Client: An aspartate sits between helical stretches of my target, with several antibody side chains gathered around it. The target is a DUF4157 domain-containing protein from Bacteroidota.

Target sequence: MIVIVNKYFMRKGFAGITLWPFVILRNKGLKQDPVFLNHERIHYKQQAELLVIPFYIWYFLEFILKYAFYKDPYLTYRNLSFEREAYSHERDLAYCSKRKLWSFTRFLSRKA

Starting antibody Fv: VH: QVQLQESGPGLVKPSETLSLTCTVSGFSDSGDAWHWVRQAPGKGLEWLGVIFSSGYTDYNTPFTSRLTISVDTSKNQFSLKLSSVTAADTAVYYCARRDWDFNMHWGQGTLVTVSS VL: EIVLTQSPDFQSVTPKEKVTITCRASQSVDKYLHWYQQKPDQSPKLLIKHVTQSLSGIPSRFSGSGSGTDFTLTINSLEAEDAATYYCQQDDKLPLTFGQGTKLEIK

Backbone model:
């Protein structure tokens, strides 16, 4: 996992993004937050298991489908299966060492 | 523009818990880091700890057993609790915000005196 | 923990003269070294971030230089309003640390 700092790559309101094998941070201070880094490390694992490109296709399609229900970009984002897995486990810094493949599928329900 | 204001009792008795609140007005971005710093009268600046928007906290070593920093997002407030205070904890307490451009924005500070 | 040592601790200076304050770090802080001005009964005010970058509204007489472990704040023509205490501060690594401060007085 290669960490890069670049504030101009990010849209306003986002602190970081995982683009396997890279994690791009908005500023250097985010390296001091292990919960934030773990959140992105979970996305790193998700992208790796889905062979990267299929991850983005799934992410996009899931966003479209759930957006039709939530009708709000932020609520849709927080309720994507990938994001729900990441937010649920970001405080467990050992999670990625014990994470089983396809763990995000447990979060596919539209219910929060 | 984001503005910060510390509030809380100006006098705290020894062995009790010092409790301060920092009220944030204006816009607050995700990814911000919120710090507490203090300054004893006539002395330099001492960093106490930080809370990130993720909820992660890191405390300066002398305070790890006594210090709690927390946030209440519904009230746009973050707080400091320092337990078992002594006269050595008498200081001006500042809250401070580090923004996306690495600028540090400080509150006005509030004097807390630890005395019987 | 990174210790920042400032020099001098105190300096009394005639107006219009050049003032130099140094800050030495116990280990490299790269470019994550900042300078603050604090006047009596006020909160610290950030003057220069990342060694050399002056904030908006800061007089041009303030400049910063250095790298790694040795840093300098320069006031090229001291004004009476510059009487204050100056701190260097690093945030390369937690815990954030400050220098012990340099108090400037006007003769």
């Amino acid at each position: 996992m290669i960490v890069i700092v670049n504030k101009y790559f990010m849209r306003k309101g986002f602190a970081g993004i995982t683009l396997w094998p890279f994690v791009i941070l908005r500023n250097k201070g985010l390296k001091q937050d292990p919960v934030f880094l773990n959140h992105e490390r979970i996305h790193y694992k998700q992208q790796a298991e889905l062979l990267v490109i299929p991850f983005y296709i799934w992410y996009f399609l899931e966003f479209i489908l759930k957006y039709a229900f939530y009708k709000d970009p932020y609520l849709t984002y927080r309720n994507l299966s990938f994001e729900r897995e990441a937010y649920s486990h970001e405080r467990d810094l050992a999670y990625c060492s014990k994470r089983k493949l396809w763990s995000f599928t447990r979060f596919l329900s539209r219910k929060a | 523009q984001v503005q910060l204001q510390e509030s809380g009792p100006g006098l705290v008795k020894p062995s009790e818990t010092l409790s301060l609140t920092c009220t944030v007005s204006g816009f607050s971005d995700s990814g911000d880091a919120w710090h507490w710093v203090r300054q004893a009268p006539g002395k330099g600046l001492e960093w106490l700890g930080v809370i990130f928007s993720s909820g992660y906290t890191d405390y300066n070593t002398p305070f790890t057993s006594r210090l709690t920093i927390s946030v209440d997002t519904s009230k746009n407030q973050f707080s400091l609790k320092l337990s078992s205070v002594t006269a050595a904890d008498t200081a001006v307490y500042y809250c401070a915000r580090r923004d996306w451009d690495f600028n540090m924005h400080w509150g006005q500070g509030t004097l807390v005196t630890v005395s019987s | 923990e990174i210790v920042l040592t400032q020099s001098p601790d105190f300096q009394s200076v005639t107006p219009k003269e050049k003032v130099t304050i140094t800050c030495r770090a116990s280990q490299s802080v790269d470019k994550y070294l900042h300078w603050y001005q604090q006047k009596p009964d006020q909160s610290p005010k950030l003057l220069i971030k990342h060694v050399t970058q002056s904030l908006s509204g800061i007089p041009s007489r303030f400049s910063g230089s250095g790298s790694g472990t040795d840093f300098t704040l320069t006031i090229n023509s001291l004004e009476a309003e510059d009487a204050a205490t100056y701190y260097c501060q690093q945030d390369d690594k937690l815990p954030l640390t400050f220098g012990q401060g340099t108090k400037l007085e006007i003769k």

Consultant: That is Asp33, which meets VH Phe52, VH Ser54 and VH Tyr56 of CDR-H2. Numbering is sequential along each chain; antibody residues carry VH or VL, and unprefixed ones are the target's. All structures and binding effects here are computed estimates that experiments would have to confirm.

Client: The starting design is our first reference. VH Phe52 lies against Gln32 and Asp33. What is the predicted consequence of VH Phe52Met?

Consultant: Decline. The variant has no reliably modelled placement, so its contacts are unknown. A flat ring may suit this surface better than a flexible chain. We keep phenylalanine.

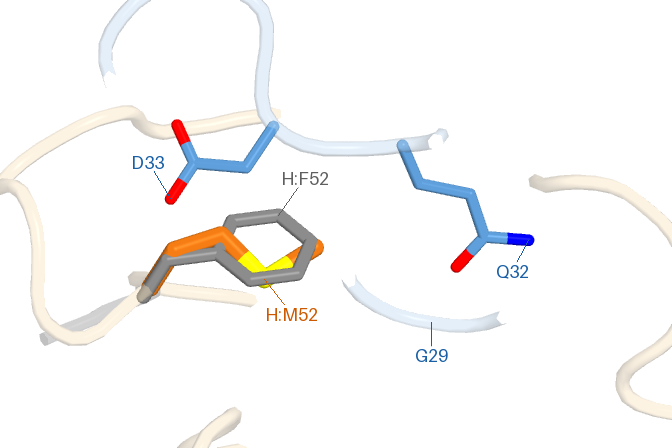
VH Phe52Met near Gly29, Gln32 and Asp33, with the old side chain gray, the new one orange and target residues blue. Throughout, dashed lines are the polar contacts of just the one model drawn; the text counts only contacts that most of the models share.

Client: VH Ser54 hydrogen-bonds to Asp33 and touches Val35. Should VH Ser54Leu be avoided?

Consultant: Yes, predicted binding drops, and the reference stands. No dependable structure emerges, but leucine lacks a hydroxyl to offer Asp33, which is a plausible cost.

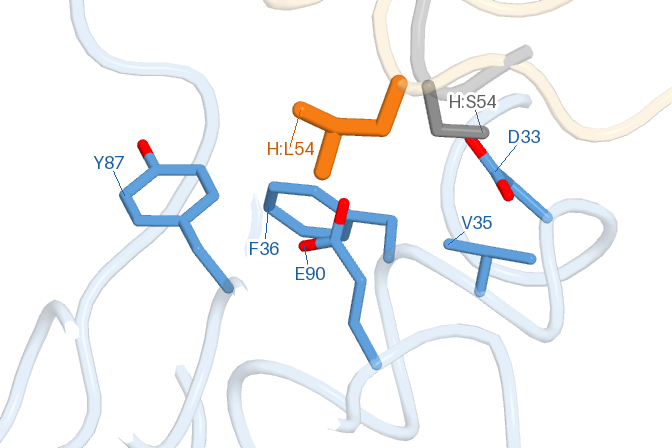
VH Ser54Leu beside Asp33, Val35 and Phe36.

Client: Assume that same serine were changed by VH Ser54Thr. Is binding predicted to drop?

Consultant: No, it's predicted to rise, making this the reference. Threonine keeps the hydrogen bond, nestles against Asp33, Val35 and Phe36, and makes a backbone hydrogen bond to Arg91. Its extra methyl group probably adds nonpolar contact without sacrificing the hydroxyl.

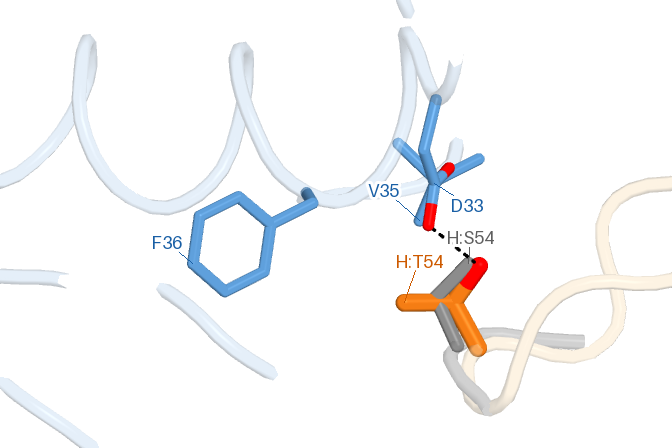
VH Ser54Thr beside Asp33, Val35 and Phe36.

Client: In CDR-H3, VH Trp100 now covers Gly13, Phe14, Ala15 and Arg26. Where does VH Trp100Glu land relative to the reference?

Consultant: Above it in predicted binding, so we carry it forward. Glutamate forms a salt bridge with Arg26, touches Lys12 and hydrogen-bonds to the Gly13 backbone. With their basic side chains, these target loops seem better served by an acid than by a large ring.

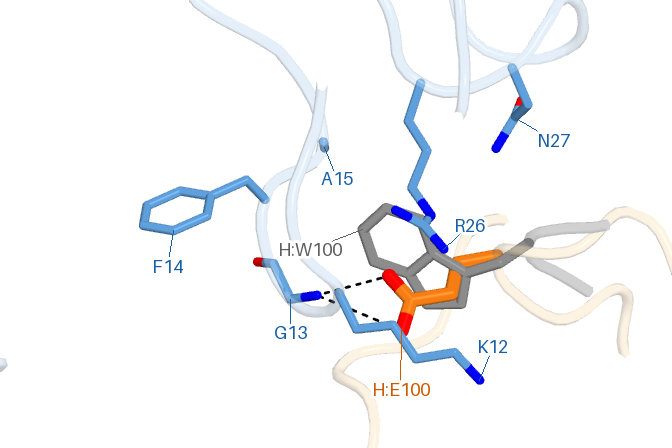
VH Trp100Glu among Lys12, Gly13, Phe14, Ala15 and Arg26.

Client: The next step pairs VH Glu100Trp, at that Arg26 bridge, with VL Leu94Ser, where the CDR-L3 leucine rests on Gln32. Briefly, what is the predicted consequence?

Consultant: A steep decline, and neither change is kept. The complex cannot be modelled with confidence. Undoing the glutamate probably hurts, and shrinking the leucine may add to that, but their shares are unclear.

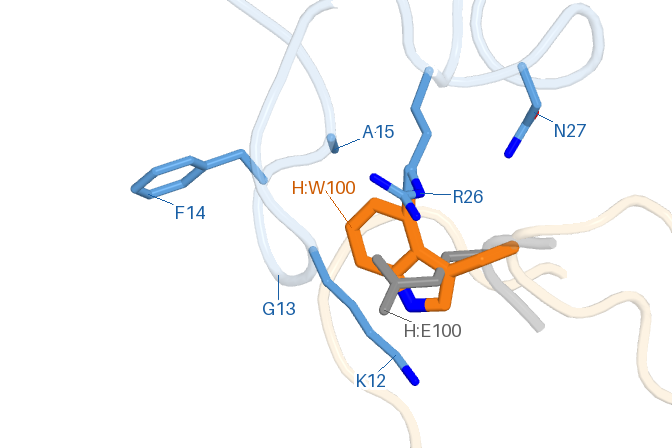
VH Glu100Trp among Lys12, Gly13, Ala15 and Arg26.

Client: VH Gly31 in CDR-H1 has no lasting contact, while VH Phe102 in CDR-H3 lies along Asn27, Lys28 and Gly29. Should VH Gly31Ala with VH Phe102Glu be avoided?

Consultant: No, the pair boosts predicted binding and joins the reference. Alanine reaches Ala15, glutamate retains only the Asn27 contact, and VL Asp91 loses its backbone hydrogen bond to Lys28. The methyl may fill a gap, or the acid may suit the basic surroundings; neither change can be credited alone.

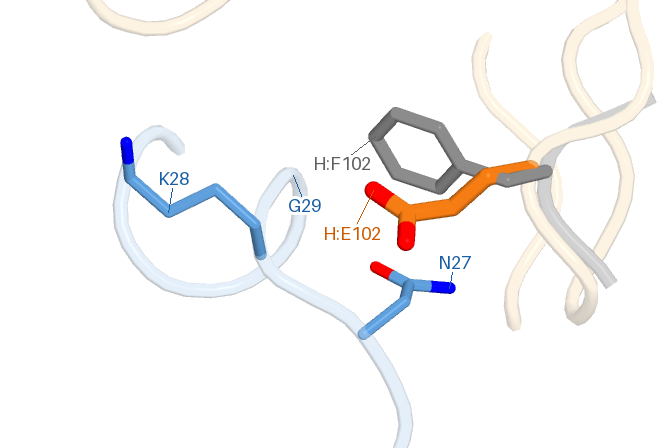
VH Phe102Glu alongside Asn27, Lys28 and Gly29.

Client: VH Thr54 bonds to Asp33, and VH Arg98 in CDR-H3 just grazes Gly29 and Gln32. Assume VH Thr54Met and VH Arg98Phe were introduced. Is binding predicted to drop?

Consultant: Yes, sharply, so both are discarded. There is no trustworthy arrangement to inspect. Losing the hydroxyl is one suspect, though the arginine could matter more than its light contact suggests.

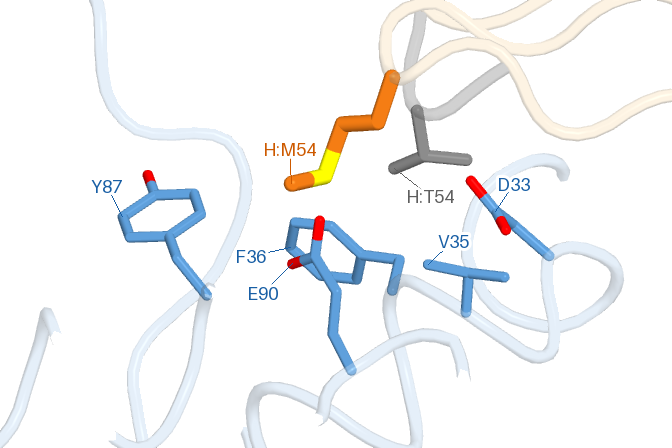
VH Thr54Met near Asp33, Val35, Phe36 and Glu90.

Client: VH Phe52Lys and VH Thr54Lys replace both the ring against Asp33 and the hydroxyl bonded to it. Where does that variant land?

Consultant: Far below the reference in the predictions, so we drop it. VH Lys52 still touches Gln32 and Asp33 and hydrogen-bonds to the Gly29 backbone. VH Lys54 gains a salt bridge with Glu90 but gives up Asp33, while VH Tyr56 loses Asp33 and Val35. The new polar contacts apparently cannot repay the disturbed fit.

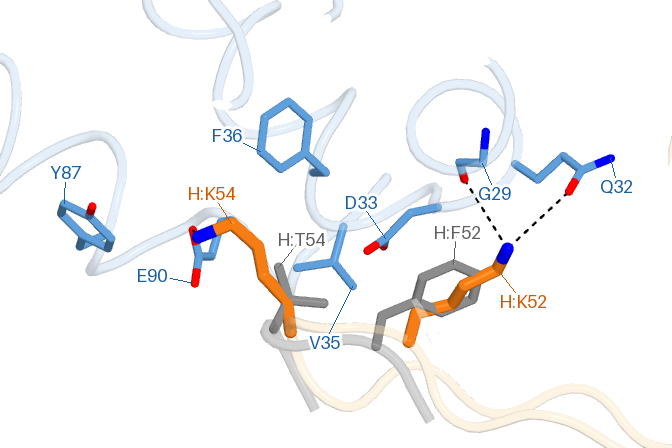
VH Phe52Lys and VH Thr54Lys with Gly29, Gln32, Asp33, Val35 and Glu90.

Client: Take VH Phe52Ser, at the ring on Gln32 and Asp33, with VH Glu100Trp, at the bridge to Arg26. A verdict on the prediction?

Consultant: Decline. Serine hydrogen-bonds to Asp33, and tryptophan spreads over Gly13, Phe14, Ala15 and Arg26. Those contacts seem a poor trade for the phenyl ring's packing and the salt bridge. The reference holds.

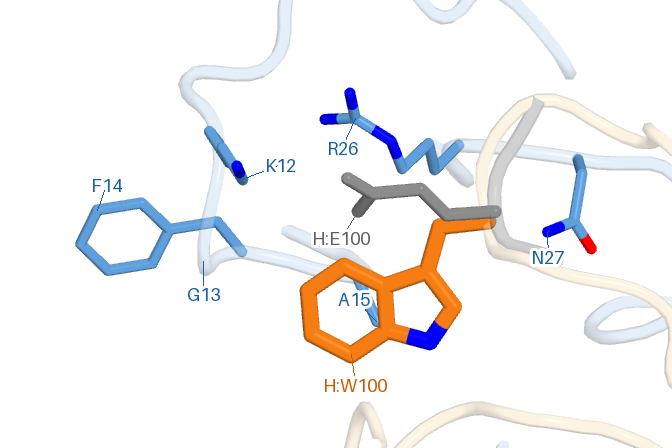
VH Glu100Trp facing Gly13, Phe14, Ala15 and Arg26.

Client: VH Tyr56 leans on Asp33, Pro34 and Val35. Should VH Tyr56Phe be avoided?

Consultant: Not necessarily; it's predicted to be neutral. Phenylalanine touches the same residues, suggesting the hydroxyl contributes little. Elsewhere, VL Lys49 no longer sits close to the like-charged Lys7, without evident benefit. Tyrosine stays.

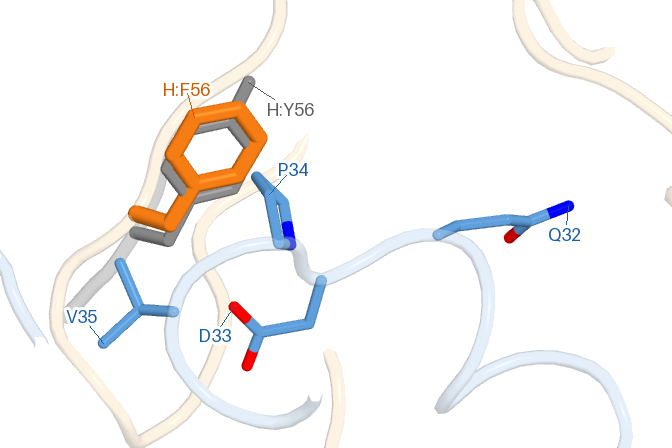
VH Tyr56Phe against Asp33, Pro34 and Val35.

Client: Assume VH Thr54Ser and VH Glu100Trp were introduced, reverting the partners of Asp33 and Arg26. Is binding predicted to drop?

Consultant: Yes, it's predicted to fall, and we keep neither. Serine retains the Asp33 and Arg91 hydrogen bonds but loses Phe36, and tryptophan cannot form the salt bridge. That fits the earlier single changes and points to packing as threonine's likely advantage.

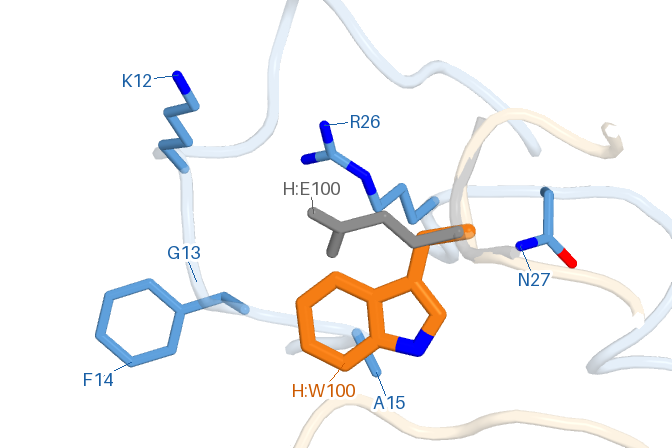
VH Glu100Trp near Lys12, Gly13, Arg26 and Asn27.

Client: VH Thr54 fits against Asp33, Val35 and Phe36, and VH Arg98 brushes Gly29 and Gln32. Where does VH Thr54Trp with VH Arg98Tyr land?

Consultant: Far below the reference, by prediction, so it is set aside. No convincing bound structure results. Tryptophan may be too bulky there, but again the arginine changes too, so the blame cannot be divided.

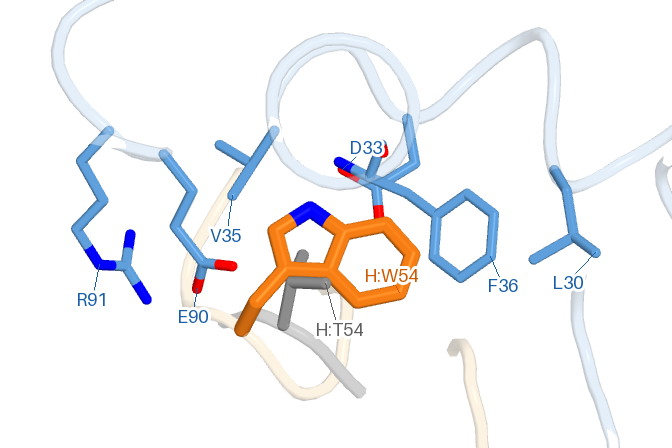
VH Thr54Trp, overlaid on the reference's pose, near Asp33, Val35, Phe36 and Arg91.

Client: VH Asp99 in CDR-H3 skims Asn27, and VL Asp91 in CDR-L3 makes a backbone hydrogen bond to Gln32. What is expected of VH Asp99Leu with VL Asp91Asn?

Consultant: Decline. Leucine finds no stable contact, and asparagine's backbone bond goes to Lys28 instead. Neighbouring VH Glu100 loses Lys12, Gly13 and Asn27, which hints that the pair shifts CDR-H3. Both aspartates remain.

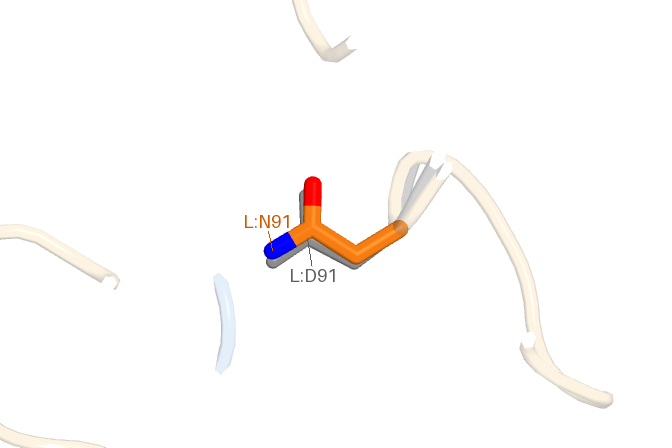
VL Asp91Asn, with no target residue near enough to show.

Client: Should VL Asp91Thr, alone at that Gln32 contact, be avoided?

Consultant: Not necessarily; predicted binding is about level. The Gln32 bond survives, probably because it uses the backbone. VH Tyr56 slips off Asp33 at no apparent cost. The reference is unchanged.

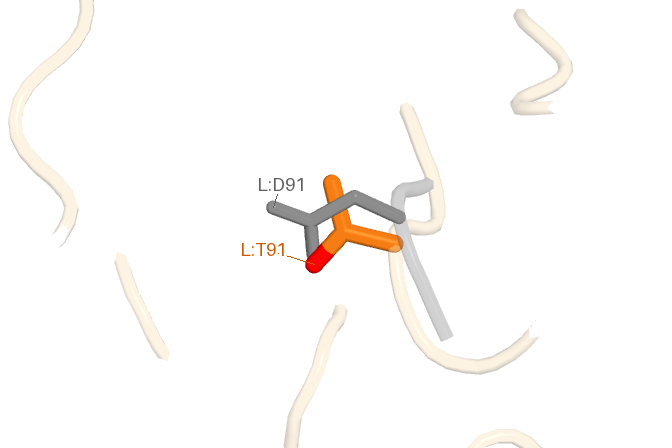
VL Asp91Thr, with no target residue within drawing range.

Client: In CDR-H1, VH Asp29 has no persistent contact and VH Ser30 only just reaches Gly13 and Ala15. Assume VH Asp29Asn and VH Ser30Arg were introduced. Is binding predicted to drop?

Consultant: No, it's predicted to rise, and this becomes the reference. Asparagine settles on Gly13, while arginine stretches along Ala15, Phe36 and Tyr87 and forms a salt bridge with Glu90. Engaging more of this loop probably explains the gain, though neither change is tested alone.

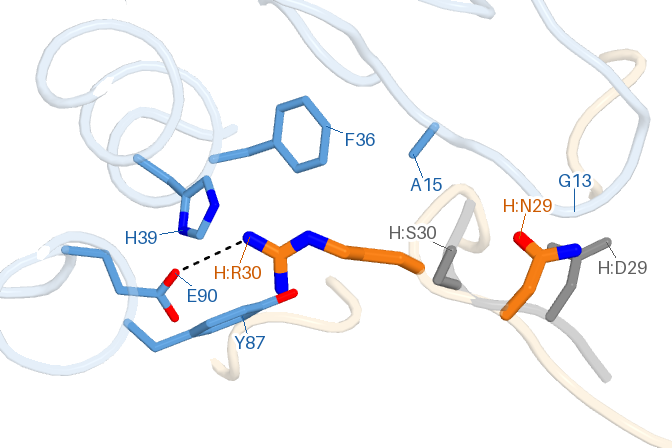
VH Asp29Asn and VH Ser30Arg with Gly13, Ala15, Phe36, Tyr87 and Glu90.

Client: VH Asp58 in CDR-H2 has no regular partner on the target. Where does VH Asp58Asn land?

Consultant: On par with the reference in predicted binding. Asparagine finds no partner either, so the charge here seems unimportant. We retain aspartate.

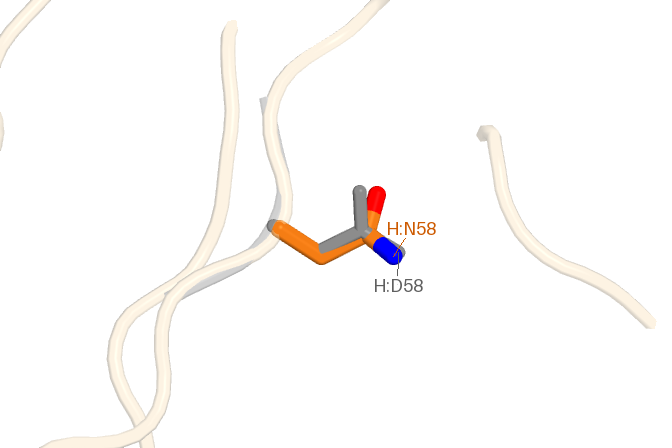
VH Asp58Asn, with no target residue close enough to appear.

Client: Back to the ring beside Asp33, Pro34 and Val35. What is the prediction for VH Tyr56Lys?

Consultant: Decline. Lysine touches Pro34 and Val35 but not Asp33. Since phenylalanine is tolerated, a broad ring probably covers this end of the helix better than a slender, charged chain. We stay with tyrosine.

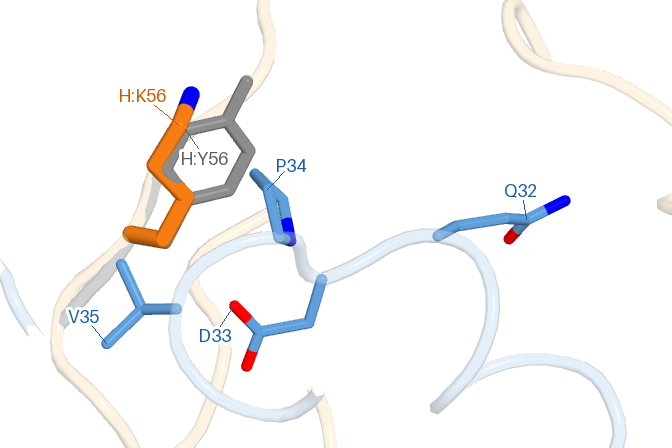
VH Tyr56Lys beside Asp33, Pro34 and Val35.

Client: In CDR-L3, VL Asp92 has a salt bridge with Lys28 and backbone hydrogen bonds to Lys28 and Gln32, while VL Leu96 makes no consistent contact. Should VL Asp92Asn with VL Leu96Asn be avoided?

Consultant: Not necessarily; the pair is predicted to be neutral, and isn't adopted. VL Asn92 keeps the backbone bonds without the salt bridge, and VL Asn96 remains unengaged. That bridge looks dispensable, unless the changes offset each other.

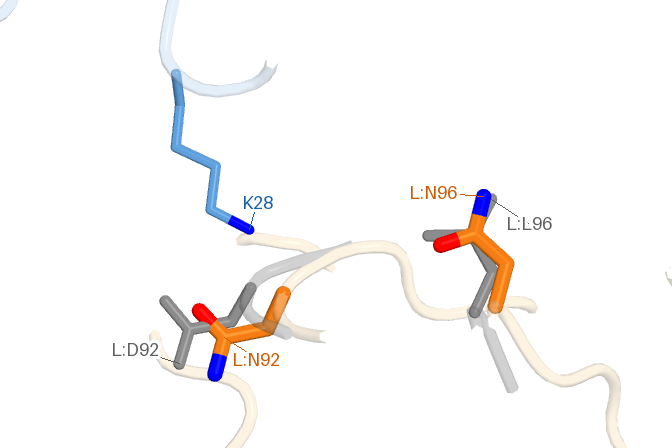
VL Asp92Asn and VL Leu96Asn with Lys28.

Client: Which design comes out best overall?

Consultant: The one carrying VH Asp29Asn, VH Ser30Arg, VH Gly31Ala, VH Ser54Thr, VH Trp100Glu and VH Phe102Glu, with VL unchanged. It is predicted to bind far better than the start, with moderate confidence in the modelled interface.

Final Fv: VH: QVQLQESGPGLVKPSETLSLTCTVSGFSNRADAWHWVRQAPGKGLEWLGVIFSTGYTDYNTPFTSRLTISVDTSKNQFSLKLSSVTAADTAVYYCARRDEDENMHWGQGTLVTVSS VL: EIVLTQSPDFQSVTPKEKVTITCRASQSVDKYLHWYQQKPDQSPKLLIKHVTQSLSGIPSRFSGSGSGTDFTLTINSLEAEDAATYYCQQDDKLPLTFGQGTKLEIK

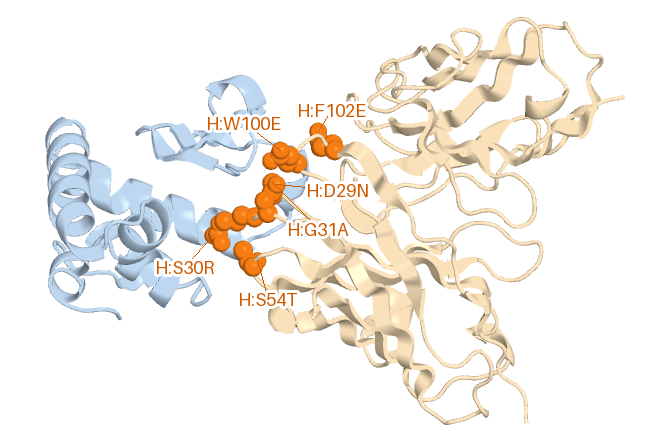
The final complex, with the target pale blue, the antibody pale orange and side chains that differ from the start as orange spheres.

Client: So what does this target want from a binder?

Consultant: Around Asp33, the predictions favor aromatic rings at VH 52 and VH 56 and a small hydroxyl-bearing side chain at VH 54, preferably threonine. Facing Lys12 and Arg26, they favor glutamate at VH 100; VH Asp101 also bridges to Arg26 in the final model. On the evidence of paired changes, they also favor VH Asn29 with VH Arg30, which reaches Glu90, and VH Ala31 with VH Glu102. VL meets Lys28 and Gln32 through packing by VL Tyr32 and VL Leu94, and through backbone bonds at VL 91 and VL 92 that tolerate some substitution.

The predictions argue against removing either CDR-H2 ring, putting a long or bulky side chain at VH 54, or restoring tryptophan at VH 100. Replacing VH Arg98, VH Asp99 or VL Leu94 deserves caution, though each change fares badly only alongside another. Overall, they favor adding complementary charges while preserving the close fit around Asp33.